The binding site on 30S ribosomal protein S2 posed a mixed chemical problem: its strands and loops placed aromatic and aliphatic side chains among charged and polar groups, so a binder had to cover nonpolar surface while accommodating its polar neighbors. Replacements in a nanobody were tried against this site, each step building on the running best. All structures and outcomes were computed rather than measured, with changes in binding reflecting how a model judged each variant's interface.

Target sequence: MEAKFNRGDIVRILSNEVQPQYVGKIGRISKVYPSYSEKLGNSFVYRVNVGGKLLQGVACERDIELTNK

Starting nanobody: QVQLVESGGGLVQPGRSLRLSCAASGYTGDIFLMAWYRQAPGKQRELVASIFDDGSTDYADSVKGRFTISRDNGKNTVYLQMNSLKPEDTAVYYCNVNRFDYWGQGTQVTVSS

Predicted starting complex, target first:
């Protein structure tokens, strides 16, 4: 099982309930963590940097999407 | 499986302090993120504070300067020191590890005259 996103990937924020002001913004994956939940099983979560600031907490796969912008 | 046990809640007057504790057990992998959430009646559960394995911390704006998160990696235990408590801090407080979808019963904090 491989992570969908890698460190350094440029992503768009699709959702963020803790910091909704970042939805739609462009960020960079700063770290990838292996994770697990009953709903999703084995998966990965991501620490995201926007404009030089790390967002609070971590993003799930559904919270972000790859972009080259 | 993973167990999360929160403690330290109570009824206190405004301006007083409480210290919450949460022990995580039953997980043998790396705990890279520990956090406190809270939920007041009629509101969504919100992040209060988090601490990563590298020691970096995040706080909700409403608690910055008043609350301090810390962790004891040897015990897989996270703490929340809550100073200068206000009535709006009244909620059930839950701890969380690694953003897992596992939640304990929480601990009630009530700030009232």
């Amino acid at each position: 099982m491989e992570a969908k996103f890698n460190r350094g990937d440029i992503v768009r924020i699709l959702s963020n309930e803790v910091q909704p002001q970042y939805v739609g913004k462009i960020g960079r994956i700063s770290k990838v963590y292996p994770s697990y939940s009953e709903k999703l099983g084995n998966s990965f979560v991501y620490r995201v940097n926007v404009g030089g600031k790390l967002l609070q907490g971590v993003a799930c796969e559904r919270d972000i999407e790859l972009t080259n912008k | 499986q993973v167990q999360l046990v929160e403690s330290g809640g109570g009824l206190v007057q405004p301006g007083r302090s409480l210290r919450l504790s949460c022990a995580a057990s039953g997980y043998t992998g790396d705990i890279f993120l520990m956090a406190w959430y809270r939920q007041a009646p009629g509101k969504q559960r919100e992040l209060v504070a988090s601490i990563f394995d590298d020691g970096s911390t995040d706080y909700a704006d409403s608690v910055k300067g008043r609350f301090t998160i810390s962790r004891d990696n040897g015990k897989n235990t996270v703490y929340l020191q809550m100073n200068s408590l206000k009535p709006e801090d009244t909620a059930v407080y839950y701890c969380n590890v690694n953003r897992f979808d596992y939640w304990g019963q929480g601990t009630q904090v009530t700030v009232s005259s």

Numbering ran sequentially along each chain, without an antibody scheme. Residues are the binder's unless assigned to the target.

The first step combined Leu33→Tyr/Tyr59→Phe. Leu33 in CDR1 had rested on target Val58, and Tyr59 in CDR2 had made a backbone hydrogen bond to target Gln56. Predicted affinity was about the same, and the starting design was retained. The variant could not be placed reliably, leaving its contacts unknown.

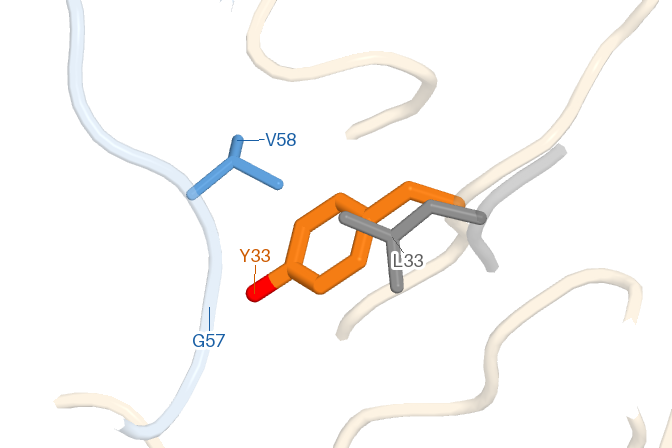
Leu33→Tyr near target Gly57 and Val58, with the old side chain gray, the new one orange and the target's residues blue. Here and below, any dashes link polar atoms that lie close in one sampled model; the text counts only contacts that most of the models share.

Asp58→Glu lengthened a CDR2 side chain that lay against target Gln56. Predicted affinity was lower. No dependable binding arrangement emerged, but since the charge was conserved, the added length may have been a poor fit.

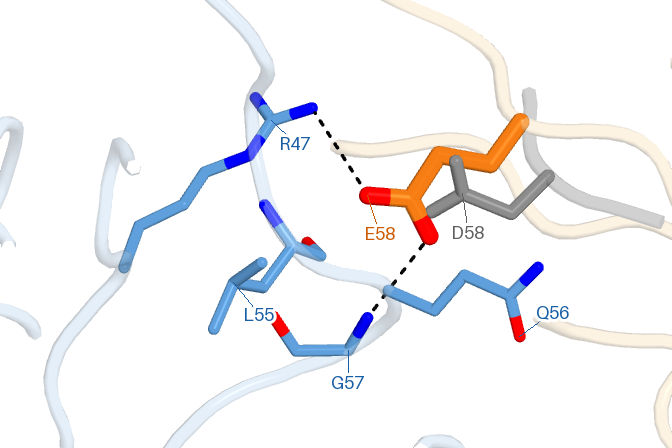
Asp58→Glu beside target Arg47, Gln56 and Gly57.

Asp58→Arg reversed the charge at the same contact with target Gln56. This also lowered predicted affinity and left the pose uncertain. Two longer residues of opposite charge had fared alike, hinting that size mattered here.

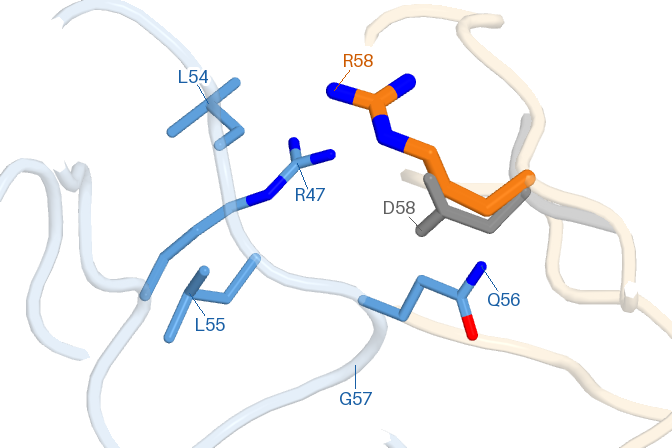
Asp58→Arg, laid onto the earlier design's pose, near target Arg47, Leu55 and Gln56.

Phe100→Pro removed a CDR3 aromatic ring from target Ser35 and Tyr36. Predicted affinity hardly changed, and the replacement was set aside. Proline only grazed target Ser35 and Val45, while Asp101 gained a hydrogen bond to target Ser37, possibly offsetting the lost packing.

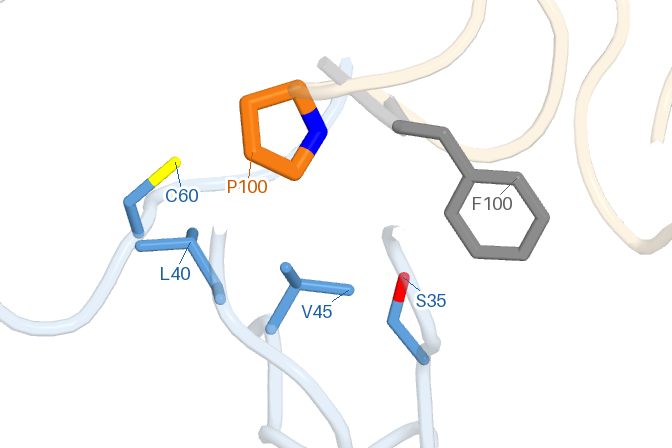
Phe100→Pro, with the old binder laid onto the new pose, near target Ser35, Leu40 and Val45.

Arg99→Gln neutralized a CDR3 residue that had leaned on target Val58. Predicted affinity was much higher, making this the running best. Gln99 lay against target Gly57 and Val58 and hydrogen-bonded to the latter's backbone. Phe32 also reached target Val58, and Asp53 gained packing and a hydrogen bond with target Tyr33, although Leu47 left target Val18 and Phe100 left target Ser35. The neutral amide probably satisfied the backbone while letting neighboring loops settle.

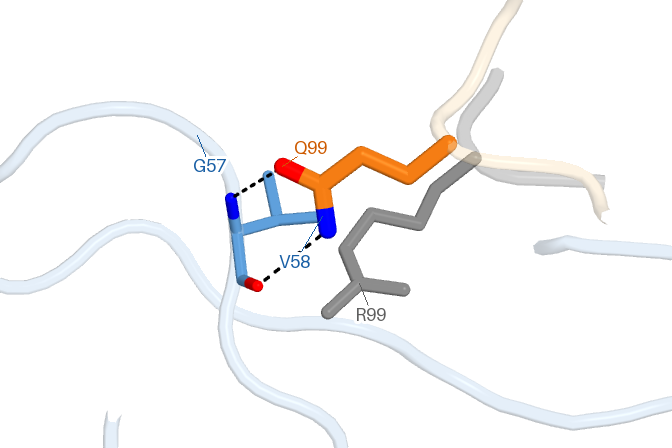
Arg99→Gln beside target Gly57 and Val58.

Phe100→Glu put an acid in place of the ring, which now lay on target Tyr36 and Ser37. The result was lower predicted affinity. Glu100 hydrogen-bonded to target Ser35 and the backbone of target Tyr36, but Phe52 and Asp53 lost their packing on target Tyr33, and Gln99 left target Gly57. The new bonds apparently did not repay those losses and the cost of stripping water from a carboxylate.

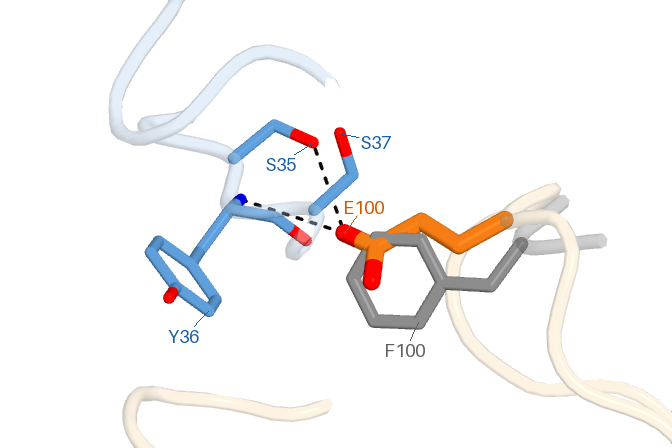
Phe100→Glu beside target Ser35, Tyr36 and Ser37.

Phe32→Pro altered the CDR1 residue covering target Tyr33, Val45 and Val58. Predicted affinity fell. Proline touched the same residues, but the binder shifted: Thr28 and Asp30 formed backbone hydrogen bonds with the target strand, while Phe52 and Asp53 lost hold of target Tyr33. The smaller ring seemed to draw CDR1 inward at the expense of CDR2.

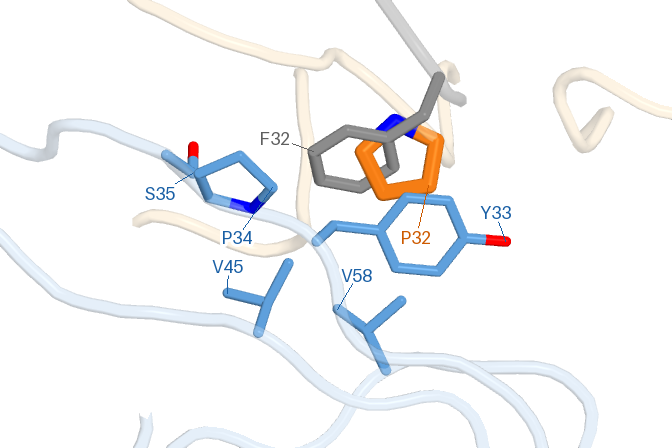
Phe32→Pro among target Tyr33, Pro34, Val45 and Val58.

Tyr59→Leu changed a residue that by then only brushed target Gln56. Predicted affinity was essentially unchanged, so tyrosine stayed. Leucine made equally faint contact, consistent with a peripheral position.

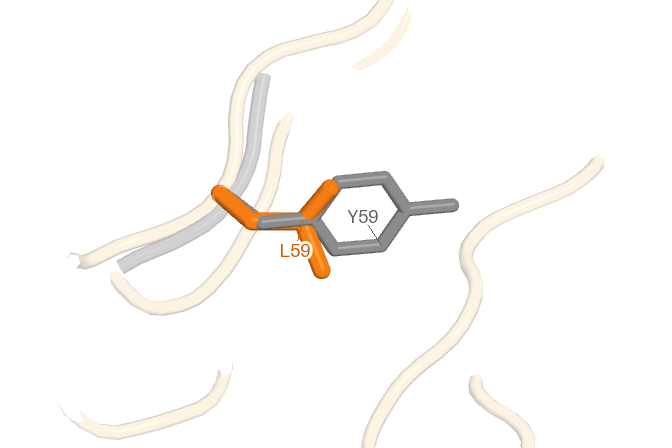
Tyr59→Leu, with no target residue close enough to be drawn.

Asp58→Asn/Phe100→Asp changed the residues resting on target Gln56 and on target Tyr36 and Ser37, respectively. The pair gave lower predicted affinity. Asn58 kept its contact, and Leu47 and Phe52 gained some, but Asp100 scarcely reached target Ser37 and Gln99 left target Gly57. An acid at position 100 was again a plausible cause, although the replacements were not separated.

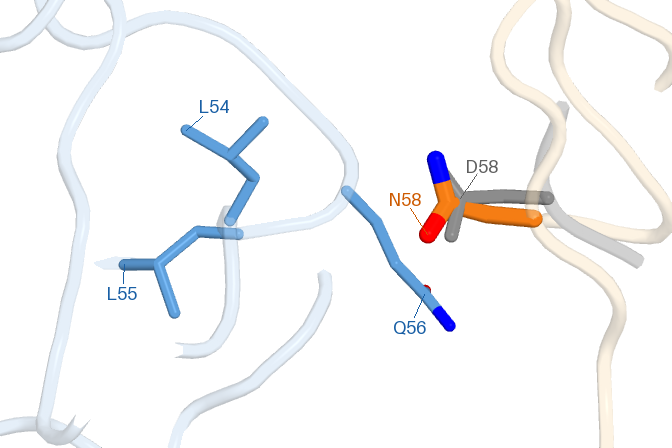
Asp58→Asn near target Leu54, Leu55 and Gln56.

Gln99→Ala/Phe100→Glu removed the amide bonded to target Val58 and the ring on target Tyr36 and Ser37. Predicted affinity was much lower. Glu100 hydrogen-bonded to target Ser35, but Ala99 made little contact, Phe32 left target Val58, and Asp53 left target Tyr33. The decline exceeded that with Glu100 alone, implicating the loss of glutamine.

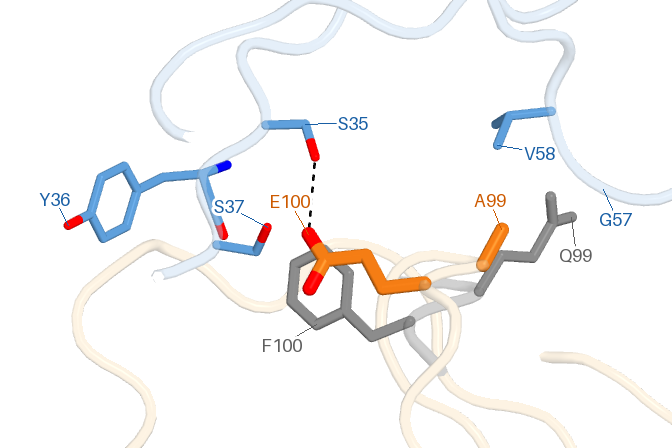
Gln99→Ala/Phe100→Glu beside target Ser35, Tyr36, Ser37, Gly57 and Val58.

Next came Tyr27→Ile/Asp53→Glu. Tyr27 in CDR1 had hydrogen-bonded to the backbone of target Tyr36, while Asp53 in CDR2 had formed a salt bridge with target Lys31 and both packed against and hydrogen-bonded to target Tyr33. Predicted affinity was higher, and both replacements entered the running best. Ile27 made no lasting contact, Glu53 preserved the aspartate's interactions, and Thr28 and Tyr102 settled against target Tyr36 and Lys39, respectively. The longer acid may have reached its partners more easily, but neither replacement could be credited alone.

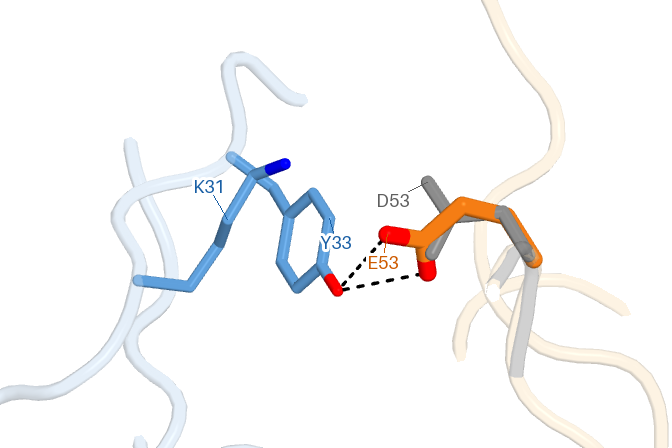
Asp53→Glu beside target Lys31 and Tyr33.

Phe52→Tyr/Asp54→Leu altered two CDR2 residues: the ring lying on target Tyr33, Arg47, Gly57 and Val58, and the acid paired with target Arg47. Predicted affinity dropped sharply, and no reliable pose was found. Leucine could not form the salt bridge, and the added hydroxyl may have crowded the site, so either could have been responsible.

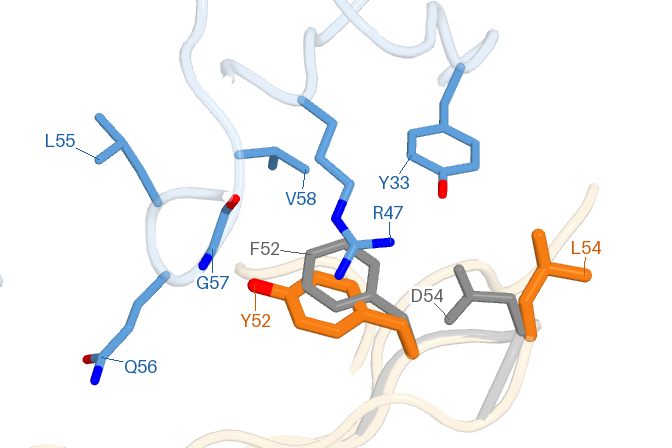
Phe52→Tyr/Asp54→Leu, laid onto the earlier design's pose, near target Tyr33, Arg47, Gly57 and Val58.

Phe32→Leu offered an aliphatic side chain to target Tyr33, Val45 and Val58 in place of the ring. Predicted affinity was far lower. The model could not position this variant with confidence, but together with proline it suggested that this patch needed more than nonpolar character, probably phenylalanine's flat shape.

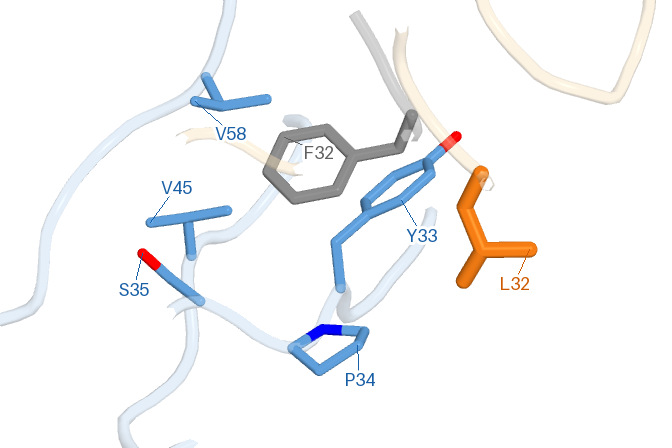
Phe32→Leu among target Tyr33, Val45 and Val58.

Phe100→Leu made a similar exchange over target Tyr36 and Ser37. Predicted affinity rose, and the variant became the running best. Leu100 touched target Ser35, Tyr36 and Ser37 only lightly. Tyr102 moved from target Lys39 to Ser37, Asp101 lost a backbone hydrogen bond to target Lys39, and Gln99 left target Gly57. These contacts did not readily explain the gain.

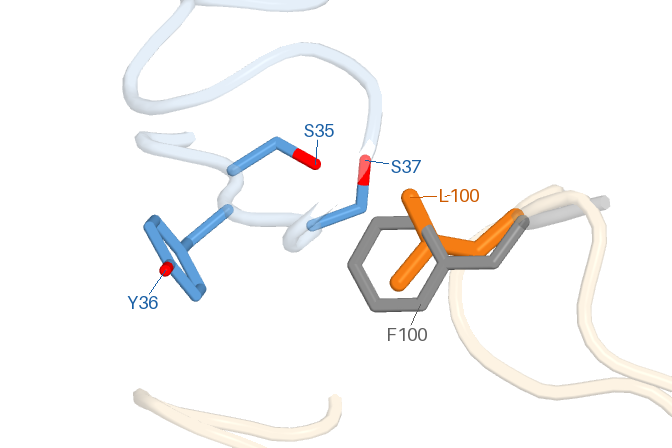
Phe100→Leu beside target Ser35, Tyr36 and Ser37.

Glu53→Asp/Gln99→His shortened the acid engaging target Lys31 and Tyr33 and replaced the amide bonded to target Val58. A large fall in predicted affinity followed. Asp53 retained only marginal contact, His99 touched target Val58 without the hydrogen bond, and Phe32 lost that valine. Because aspartate had engaged well alongside Gln99 earlier, histidine was the likelier cause, though it was not tested alone.

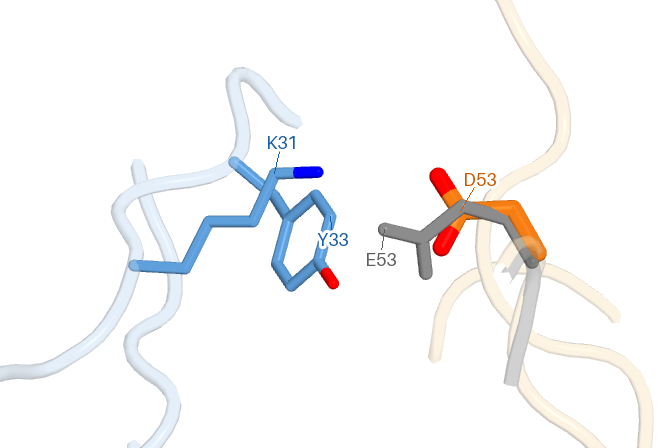
Glu53→Asp beside target Lys31 and Tyr33.

Leu100→Val trimmed the side chain skimming target Ser35, Tyr36 and Ser37. Predicted affinity stayed level, and leucine was kept. Valine rested on target Ser37, suggesting that a smaller nonpolar group could serve equally well.

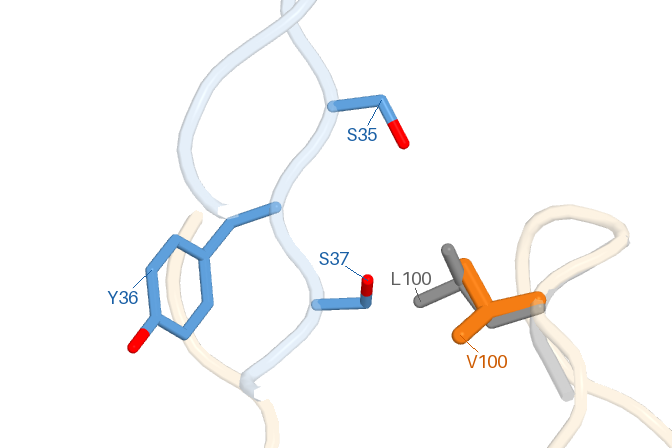
Leu100→Val beside target Ser35, Tyr36 and Ser37.

Phe32→Trp/Tyr59→Asp enlarged the ring on target Tyr33, Val45 and Val58 and added a charge at the faint contact with target Gln56. Predicted affinity was much lower. Trp32 hydrogen-bonded to the backbone of target Pro34 but missed target Val58, while Asp59 remained peripheral. Asp54 lost its salt bridge to target Arg47, and Gln99 lost its hydrogen bond. The bulkier ring may have displaced these contacts, although a role for Asp59 could not be excluded.

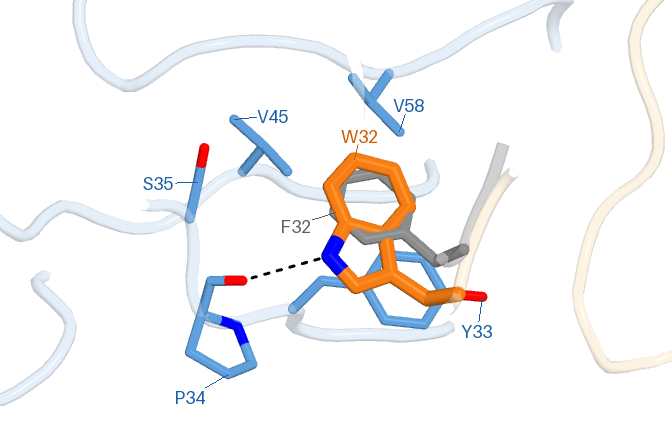
Phe32→Trp among target Tyr33, Pro34, Val45 and Val58.

Gln99→Ala, made alone, removed the side chain that packed on target Val58 and bonded to its backbone. Predicted affinity declined steeply. Alanine hardly reached that valine, and Leu33 took over from Phe32 in contacting it. Glutamine thus appeared both to supply a hydrogen bond and to help seat the aromatic ring.

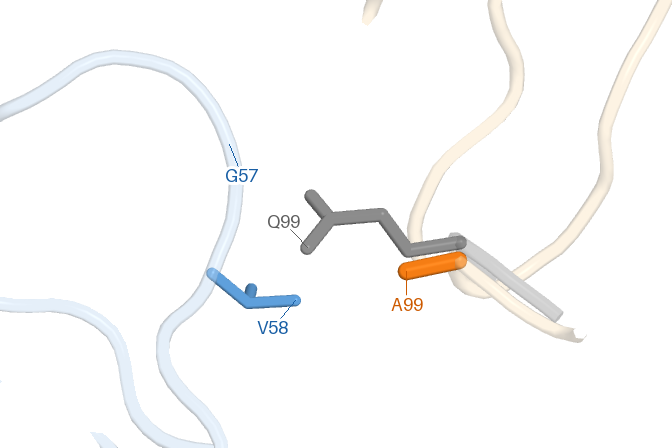
Gln99→Ala beside target Gly57 and Val58.

Thr28→Asp/Leu100→Ile changed a CDR1 residue lying on target Tyr36 and the CDR3 residue brushing target Ser35, Tyr36 and Ser37. Predicted affinity was far lower. Asp28 still met target Tyr36 and Ile100 made only light contact, but Tyr102 lost its packing on target Ser37 and its hydrogen bond to the backbone of target Glu38. Since valine, also β-branched, had been tolerated at position 100, the new acid was the stronger suspect, but the cause remained unresolved.

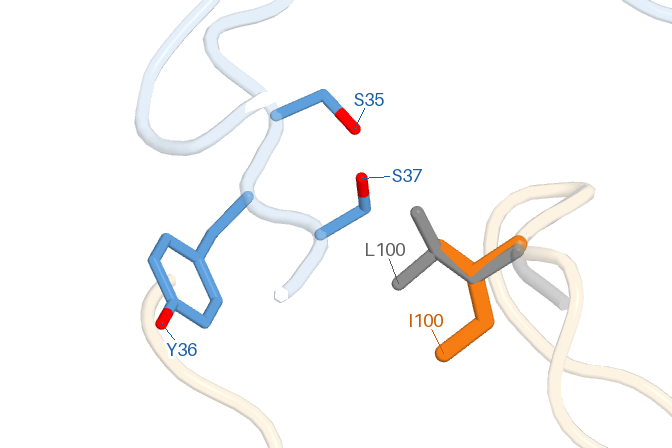
Leu100→Ile beside target Ser35, Tyr36 and Ser37.

The best design overall carried Tyr27→Ile/Asp53→Glu/Arg99→Gln/Phe100→Leu. Its predicted affinity was much higher than that of the starting nanobody, and its interface was modelled with confidence.

Final nanobody: QVQLVESGGGLVQPGRSLRLSCAASGITGDIFLMAWYRQAPGKQRELVASIFEDGSTDYADSVKGRFTISRDNGKNTVYLQMNSLKPEDTAVYYCNVNQLDYWGQGTQVTVSS

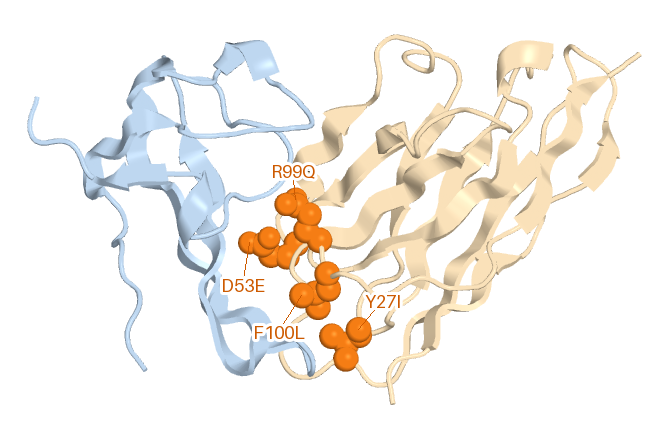
The whole final complex, with the target pale blue, the binder pale orange and the side chains that differ from the start as orange spheres.

The predictions favored a nonpolar core bordered by well-placed polar groups. Phe32 covered target Tyr33, Val45 and Val58, with Phe52 alongside, and Gln99 supplied a neutral amide for the backbone of target Val58. Acids met the target's basic residues, pairing Glu53 with Lys31, Asp54 with Arg47 and Asp101 with Lys39, while Ser56 also hydrogen-bonded to target Arg47. Position 100 was best served by a modest aliphatic group, leucine or valine, with Thr28 and Tyr102 lining the adjacent stretch from target Tyr36 to Glu38. The computed results argued against smaller substitutes for Phe32, arginine or alanine at position 99, longer charged side chains at position 58 and acids at position 100. Tryptophan at position 32, histidine at 99, aspartate at 28 and changes to Phe52 or Asp54 also warranted caution, although each was tested only as part of a pair.